# Design review: a helical minibinder against a RelE/ParE family toxin

The starting design is a 76-residue minibinder that rests its first two helices, and the loop between them, against a type II toxin-antitoxin system RelE/ParE family toxin from Actinomycetota.

Target sequence: MTERRDVRVSAQFFEDLDRQLDTERGHNGEPSAIDFQSIELIEIVEWFATDFDSLPPVFDGRSDYRVLIKNGILVRAMRVVGVLASDGAIELVGLDLDLRMGWD

Starting binder: NKKEEKEKEVKKILDGAIKLFSLVDFKGSPESAEVGLYFLLNQAKYFKKQEVSEELRKEIDKFIEDIGDKLLEVIN

In silico complex, binder last:
Amino acid sequence: MTERRDVRVSAQFFEDLDRQLDTERGHNGEPSAIDFQSIELIEIVEWFATDFDSLPPVFDGRSDYRVLIKNGILVRAMRVVGVLASDGAIELVGLDLDLRMGWD
Amino acid sequence: NKKEEKEKEVKKILDGAIKLFSLVDFKGSPESAEVGLYFLLNQAKYFKKQEVSEELRKEIDKFIEDIGDKLLEVIN
């Protein structure tokens, strides 16, 4: 059985999500914040809960901040930062979304 | 059936919201918890608009109540 860490979501992550996605779906089919949380967030949490140690570190010389960069289901790409807290849980502290559809 | 498909969609969204609620950082600052709880409470407007079964309505109402109760704990 794989060791699993608890995951928490920080205020900064909520603020990042709210800034980047509207409550309602966009006219061009852009996902809502609600869509993102119900579809994308589950996989993000699993990555950090089960695979944190395999994610690349954000800063040279320290291993507590790690980043997940991947293509999304609803978004083109995402960059998620998690940090290992003193109690052993992972705090999601950053979210950057690439919502752009290709235009070239 | 469009009504049944809507019911399933709303249930999926609720499950995602419940999951996010379980991830709110209550061990950090009260400010961190408040941000997450208000974010989730704002979704109540979406849920209140949905025409769903009595069973799902009860789940939604309990969830909104749970958020409110937790928010009161955090601010008090």

All structures and binding outcomes here are computed predictions, not assay results.

On binder helix 1, L20 lies against target V9, F14, Q37 and L41, while E9 pairs with target R25. Binder L23 and D25 form backbone hydrogen bonds with target V9. From helix 2, F39 covers target F14, L17 and D18, Y46 meets target I34, and K49 pairs with target E24.

Substitutions are always in the binder. Each mutant is built on and compared with the reference, the best design up to that point.

## The end of helix 1

L23→R with P30→E is predicted to diminish binding sharply. Binder L23 rests on target V9, P30 has no stable partner, and the mutant cannot be placed reliably. A charged side chain may be unwelcome beside that nonpolar valine.

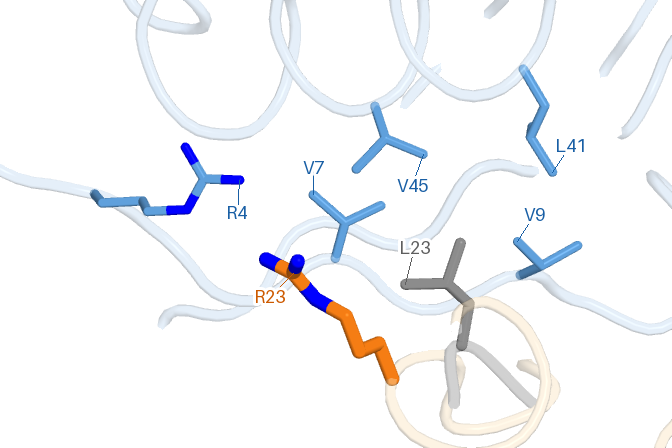
L23→R overlaid on the reference pose, with the old side chain gray, the new one orange, and target R4, V7, V9, L41 and V45 blue. Dashes in these pictures mark polar contacts in a single prediction; a bond that most other predictions lack is treated as absent in the text.

Pairing L23→K with F39→L also greatly diminishes predicted binding. No dependable complex emerges, so the cause could be the charge near target V9, the missing aromatic ring at target F14 and L17, or both.

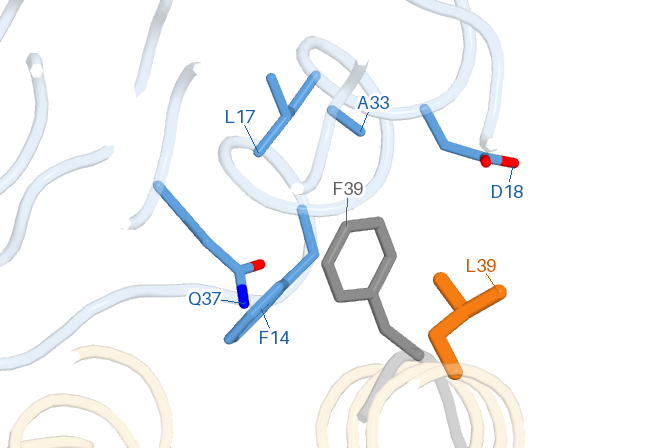
F39→L overlaid on the reference pose, beside target F14, L17, D18 and Q37.

Predicted binding falls steeply for G16→N with L23→R. Binder G16 grazes target Q37 and S38, where a side chain might not fit. The mutant's placement is uncertain, and arginine at 23 is again a suspect.

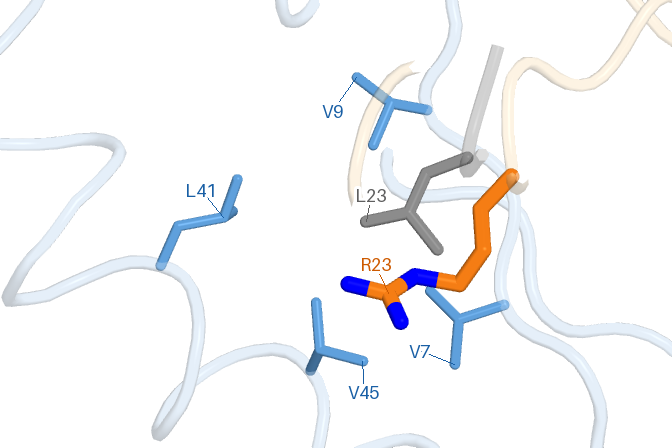
L23→R superimposed on the reference pose near target V7, V9, L41 and V45.

L23→F with Q43→R is expected to diminish binding severely. Binder Q43 touches target I34 and hydrogen-bonds to target Q37. Phenylalanine keeps position 23 nonpolar but adds bulk; with no trustworthy pose, its effect cannot be separated from the arginine's.

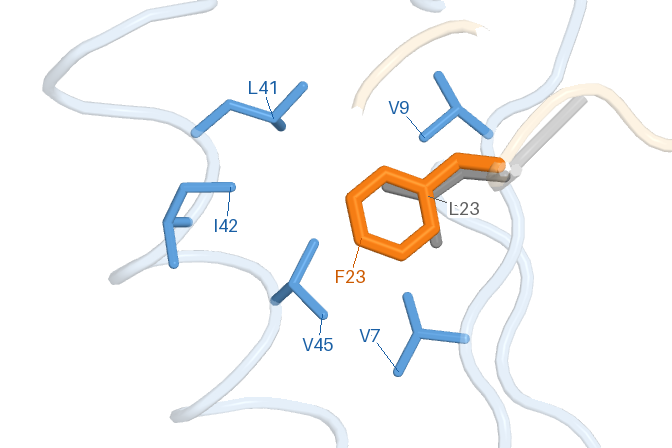
L23→F with target V7, V9, L41, I42 and V45.

## The loop and helix 1

G28→A with E65→I is predicted to boost binding greatly. Binder A28 settles against target R8, where glycine has no lasting contact, while position 65 on helix 3 has no stable target partner before or after. Alanine may also stiffen the loop, though neither substitution is tested alone.

The whole binder shifts: I13 moves from target I34 to target S38, K19 reaches target I42, and L20 leaves target V9 and F14. Binder L23 now lies against target E46, and D25 bonds to the backbone of target V7. Both substitutions are carried into the new reference.

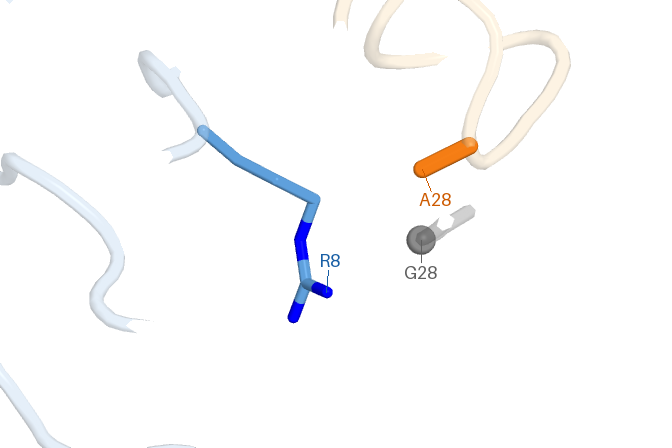
G28→A beside target R8, with the old binder overlaid on the new pose.

A17→V with D25→E strongly diminishes computed binding. Binder A17 just reaches target S38, and D25 sits near the like-charged target D6. The mutant has no reliable pose, but valine could crowd the helix contact, and glutamate retains the unfavorable charge.

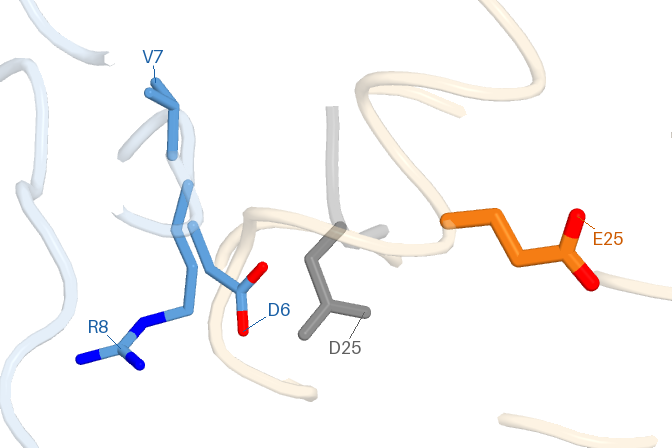
D25→E overlaid on the reference pose, with target D6, V7 and R8.

A large predicted loss of binding follows G16→Q with L23→V. Binder G16 skims target S38 and I42, so glutamine may lack room, while valine may fall short of target E46. Neither idea can be checked, because the mutant's position is unresolved.

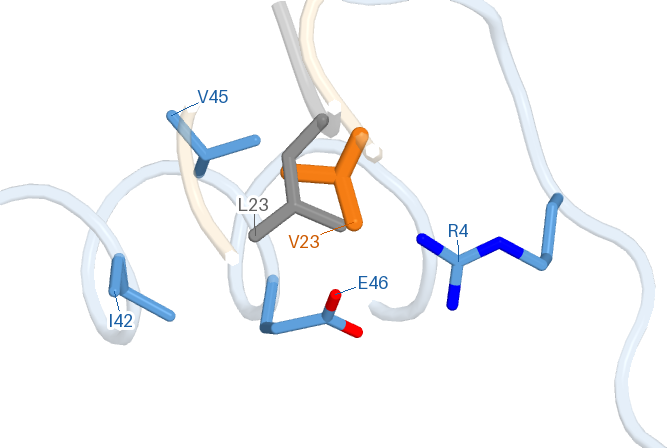
L23→V among target R4, I42, V45 and E46.

## Helix 2 and its surroundings

F39→Y with N42→R is predicted to diminish binding substantially. The binder's ring stays on target F14 but trades target Q37 for target D18. Binder R42 forms a salt bridge with that same aspartate, whereas N42 only brushes target I34. Burying a hydroxyl or accommodating arginine may cost more than the new ion pair returns.

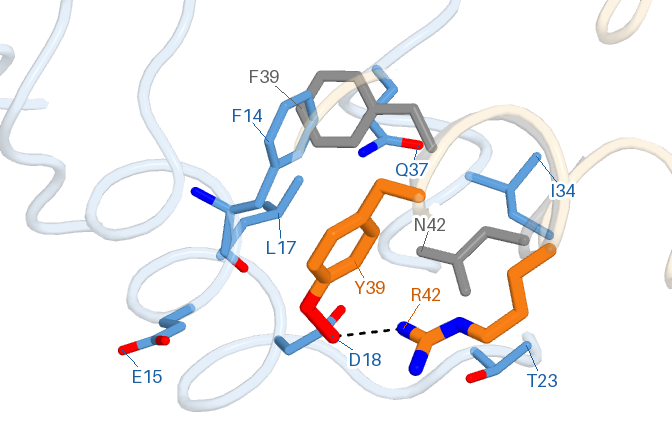
F39→Y and N42→R with target F14, D18, I34 and Q37.

With V24→Q and F39→W, modelled binding drops heavily. Binder V24 nestles against target R8, V9 and V45, and F39 against target F14 and Q37. No clear arrangement is found for the mutant; a polar amide at the first site and a larger ring at the second are both plausible liabilities.

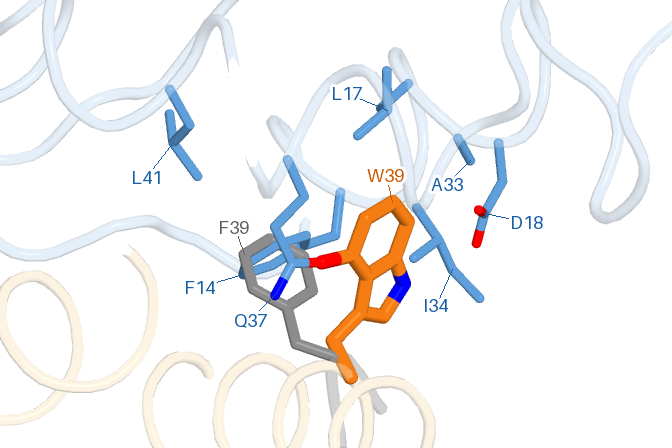
F39→W amid target F14, L17, D18, Q37 and L41.

A17→S with S32→W greatly diminishes expected binding. Binder A17 and S32 make only glancing contact with target S38 and R8, respectively. The mutant cannot be positioned with confidence, perhaps because tryptophan needs more room than this end of helix 2 offers.

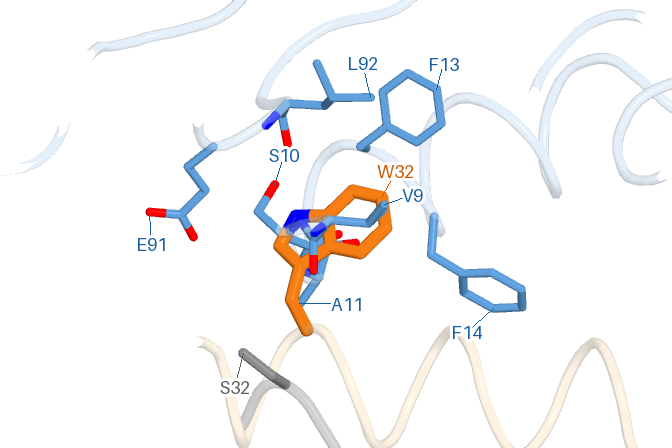
S32→W overlaid on the reference pose near target V9, S10, A11, F13 and E91.

E9→V with N42→T leaves predicted binding far weaker. Valine cannot keep the salt bridge from binder E9 to target R25, and threonine replaces an asparagine lightly touching target I34. Both new residues are β-branched, which helices tend to disfavor, but no credible pose shows what goes wrong.

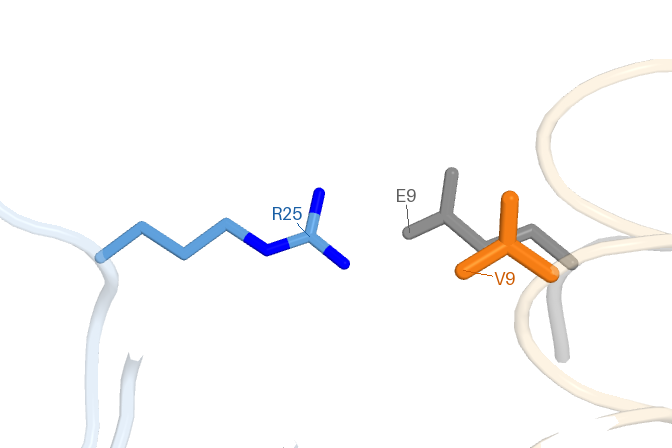
E9→V overlaid on the reference pose, opposite target R25.

N42→Q with E73→K gives a large boost in predicted binding. Where binder N42 only grazes target I34, Q42 lies against target F14 and T23 and hydrogen-bonds to target D18 and Q37. The extra methylene plausibly brings the amide within reach. Position 73 on helix 3 has no stable target contact either way, although its charge reversal could contribute.

Binder A17 also gains a backbone hydrogen bond to target S38, and L23 adds contact with target I42. This mutant becomes the reference.

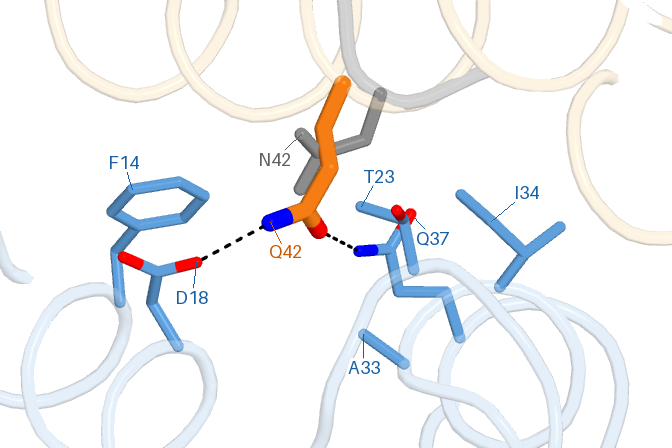
N42→Q with target F14, D18, T23, I34 and Q37.

## The nonpolar center and its edges

L20→F with V35→L is predicted to diminish binding sharply. Binder position 20 stays on target L41, L35 adds target F14 to the valine's contacts with target V9, S10 and A11, and F26 gains target V9. However, binder F39 loses target L41, and Q42 loses its hydrogen bond to target D18. The larger side chains may push their neighbors out of place.

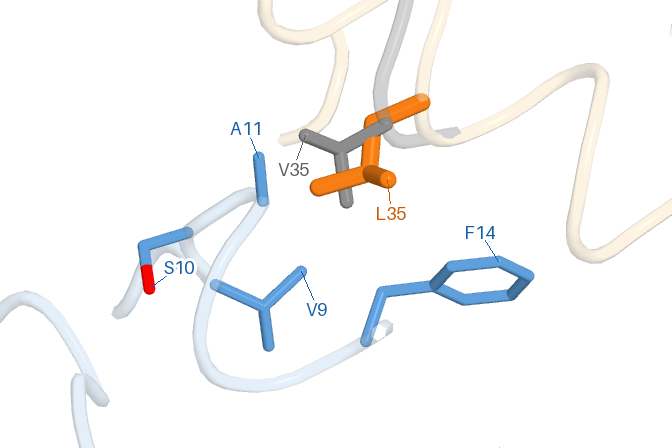
V35→L against target V9, S10, A11 and F14.

Computed binding is much weaker with L23→Y and F26→A. Binder L23 sits on target I42 and E46, while F26 lies just at the edge of target V9. The mutant's pose is unsettled; tyrosine may be too bulky, or removing the phenyl ring may loosen the loop.

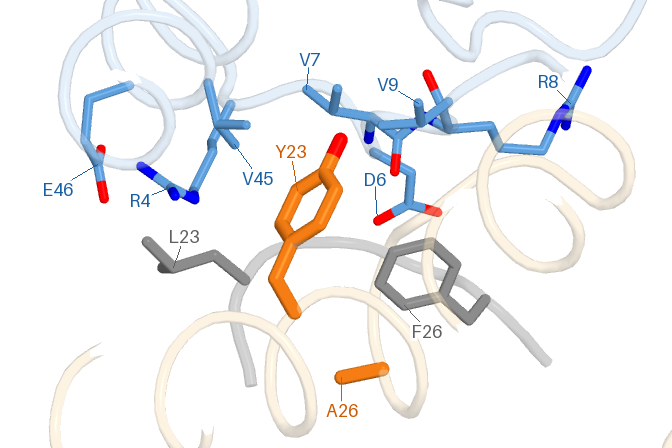
L23→Y and F26→A overlaid on the reference pose, with target V7, V9, V45 and E46.

E9→K with V24→L severely diminishes predicted binding. Binder K9 puts a positive charge near target R25, replacing a salt bridge with likely repulsion. Binder L24 keeps target V9 and V45 but exchanges target R8 for V7. New contacts from binder L20 to target Q37 and binder D25 to target D6 evidently do not compensate.

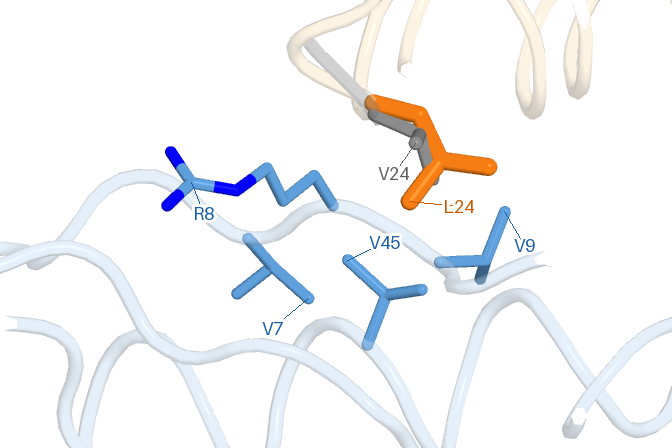
V24→L beside target V7, R8, V9 and V45.

F39→I with Y46→W leaves predicted binding about the same. Binder I39 retains target F14 but gives up target V9, Q37 and L41, and W46 rests on target I34 as tyrosine does. Binder L23 loses target I42, while L20 gains target Q37 and F26 gains target V9, so neighbors may cover for the smaller residue. Neither substitution is kept.

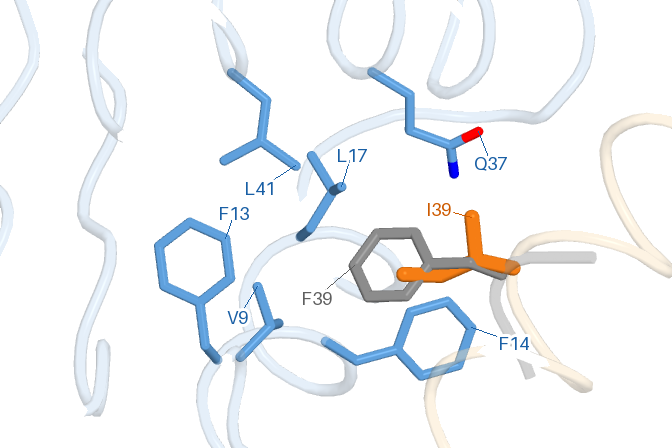
F39→I with target V9, F14, L17, Q37 and L41.

L23→K with D25→S is expected to diminish binding greatly. Serine removes the charge near target D6 and could in principle preserve the backbone bond to target V7, but lysine replaces the leucine lying on target I42 and E46. No reliable complex results, which again suggests that position 23 prefers leucine, even beside an acidic residue.

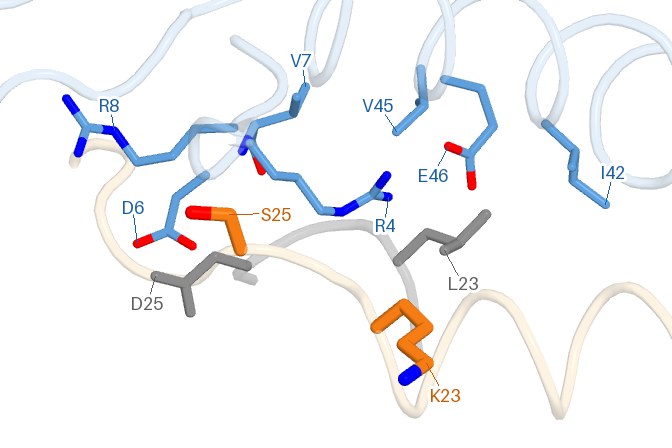
L23→K and D25→S overlaid on the reference pose, near target D6, V7, I42 and E46.

The reversions A28→G and Q42→N cause a steep fall in modelled binding. They remove the methyl group on target R8 and shorten the side chain bonded to target D18 and Q37, leaving the pose uncertain. Since binder I65 and K73 remain, at least one of A28 and Q42 appears to matter.

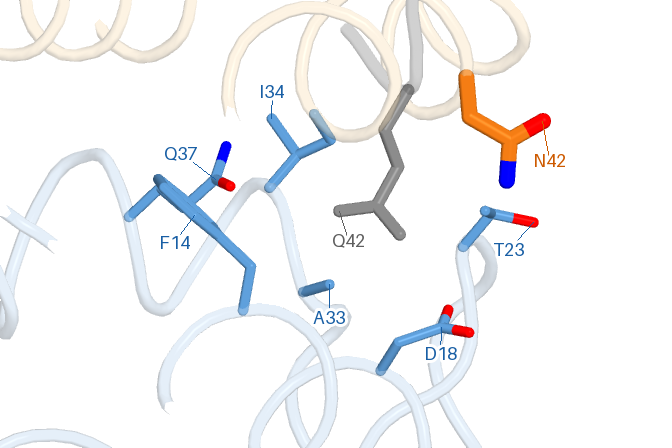
Q42→N with target F14, D18, T23 and Q37.

Predicted binding is essentially unchanged by K12→R with V24→A. Binder position 12 goes from skimming target I39 to approaching the like-charged target R25, and A24 keeps only target V45. Binder I13, A17 and L23 lose contacts at target S38 and I42, while F26 gains target V9. These contacts do not explain the neutral outcome, and the reference stands.

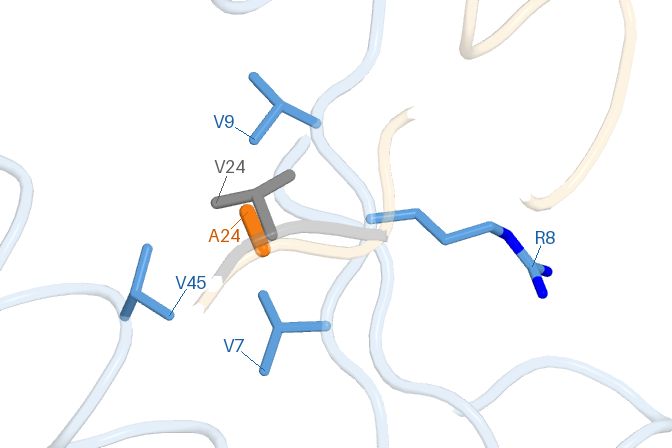
V24→A beside target V7, R8, V9 and V45.

## What this target wants from a binder

The best design overall carries G28→A, N42→Q, E65→I and E73→K, and is predicted to bind far better than the start, with a confidently modelled interface.

Final binder: NKKEEKEKEVKKILDGAIKLFSLVDFKASPESAEVGLYFLLQQAKYFKKQEVSEELRKEIDKFIIDIGDKLLKVIN

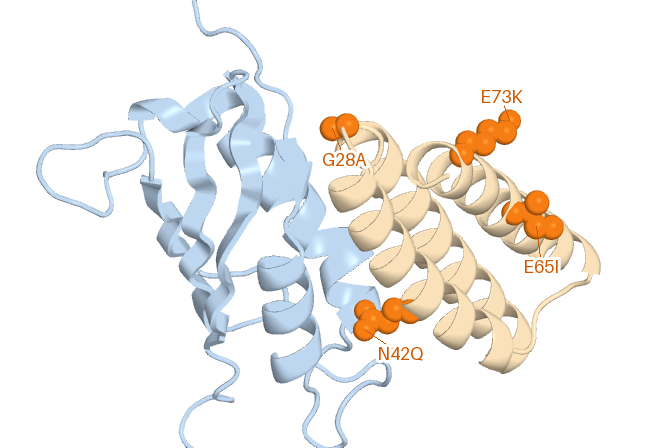
The final complex, with the target pale blue, the binder pale orange, and side chains that differ from the start as orange spheres.

The predictions favor a closely fitted nonpolar center: binder L20 on target L41, L23 on target I42 and E46, V35 on target V9 through A11, and Y38 and F39 on target F14. Isoleucine at binder position 39 and alanine at 24 are tolerated in the pairs tried. In the loop, the favored arrangement sets alanine at 28 against target R8 and bonds the backbone of 25 to target V7.

Around that center, the predictions favor glutamine at binder position 42, a neutral amide long enough to reach target D18 and Q37, alongside binder Q43. Helix 1 stays close to target S38, an aromatic residue at 46 covers target I34, and binder E9 and K49 complement target R25 and E24.

They argue against replacing binder L23, removing the acid at 9, or adding bulk at 16, 17, 20, 32 or 35. Every mutant carries two substitutions, so these warnings are inferences, with the most consistent evidence at position 23.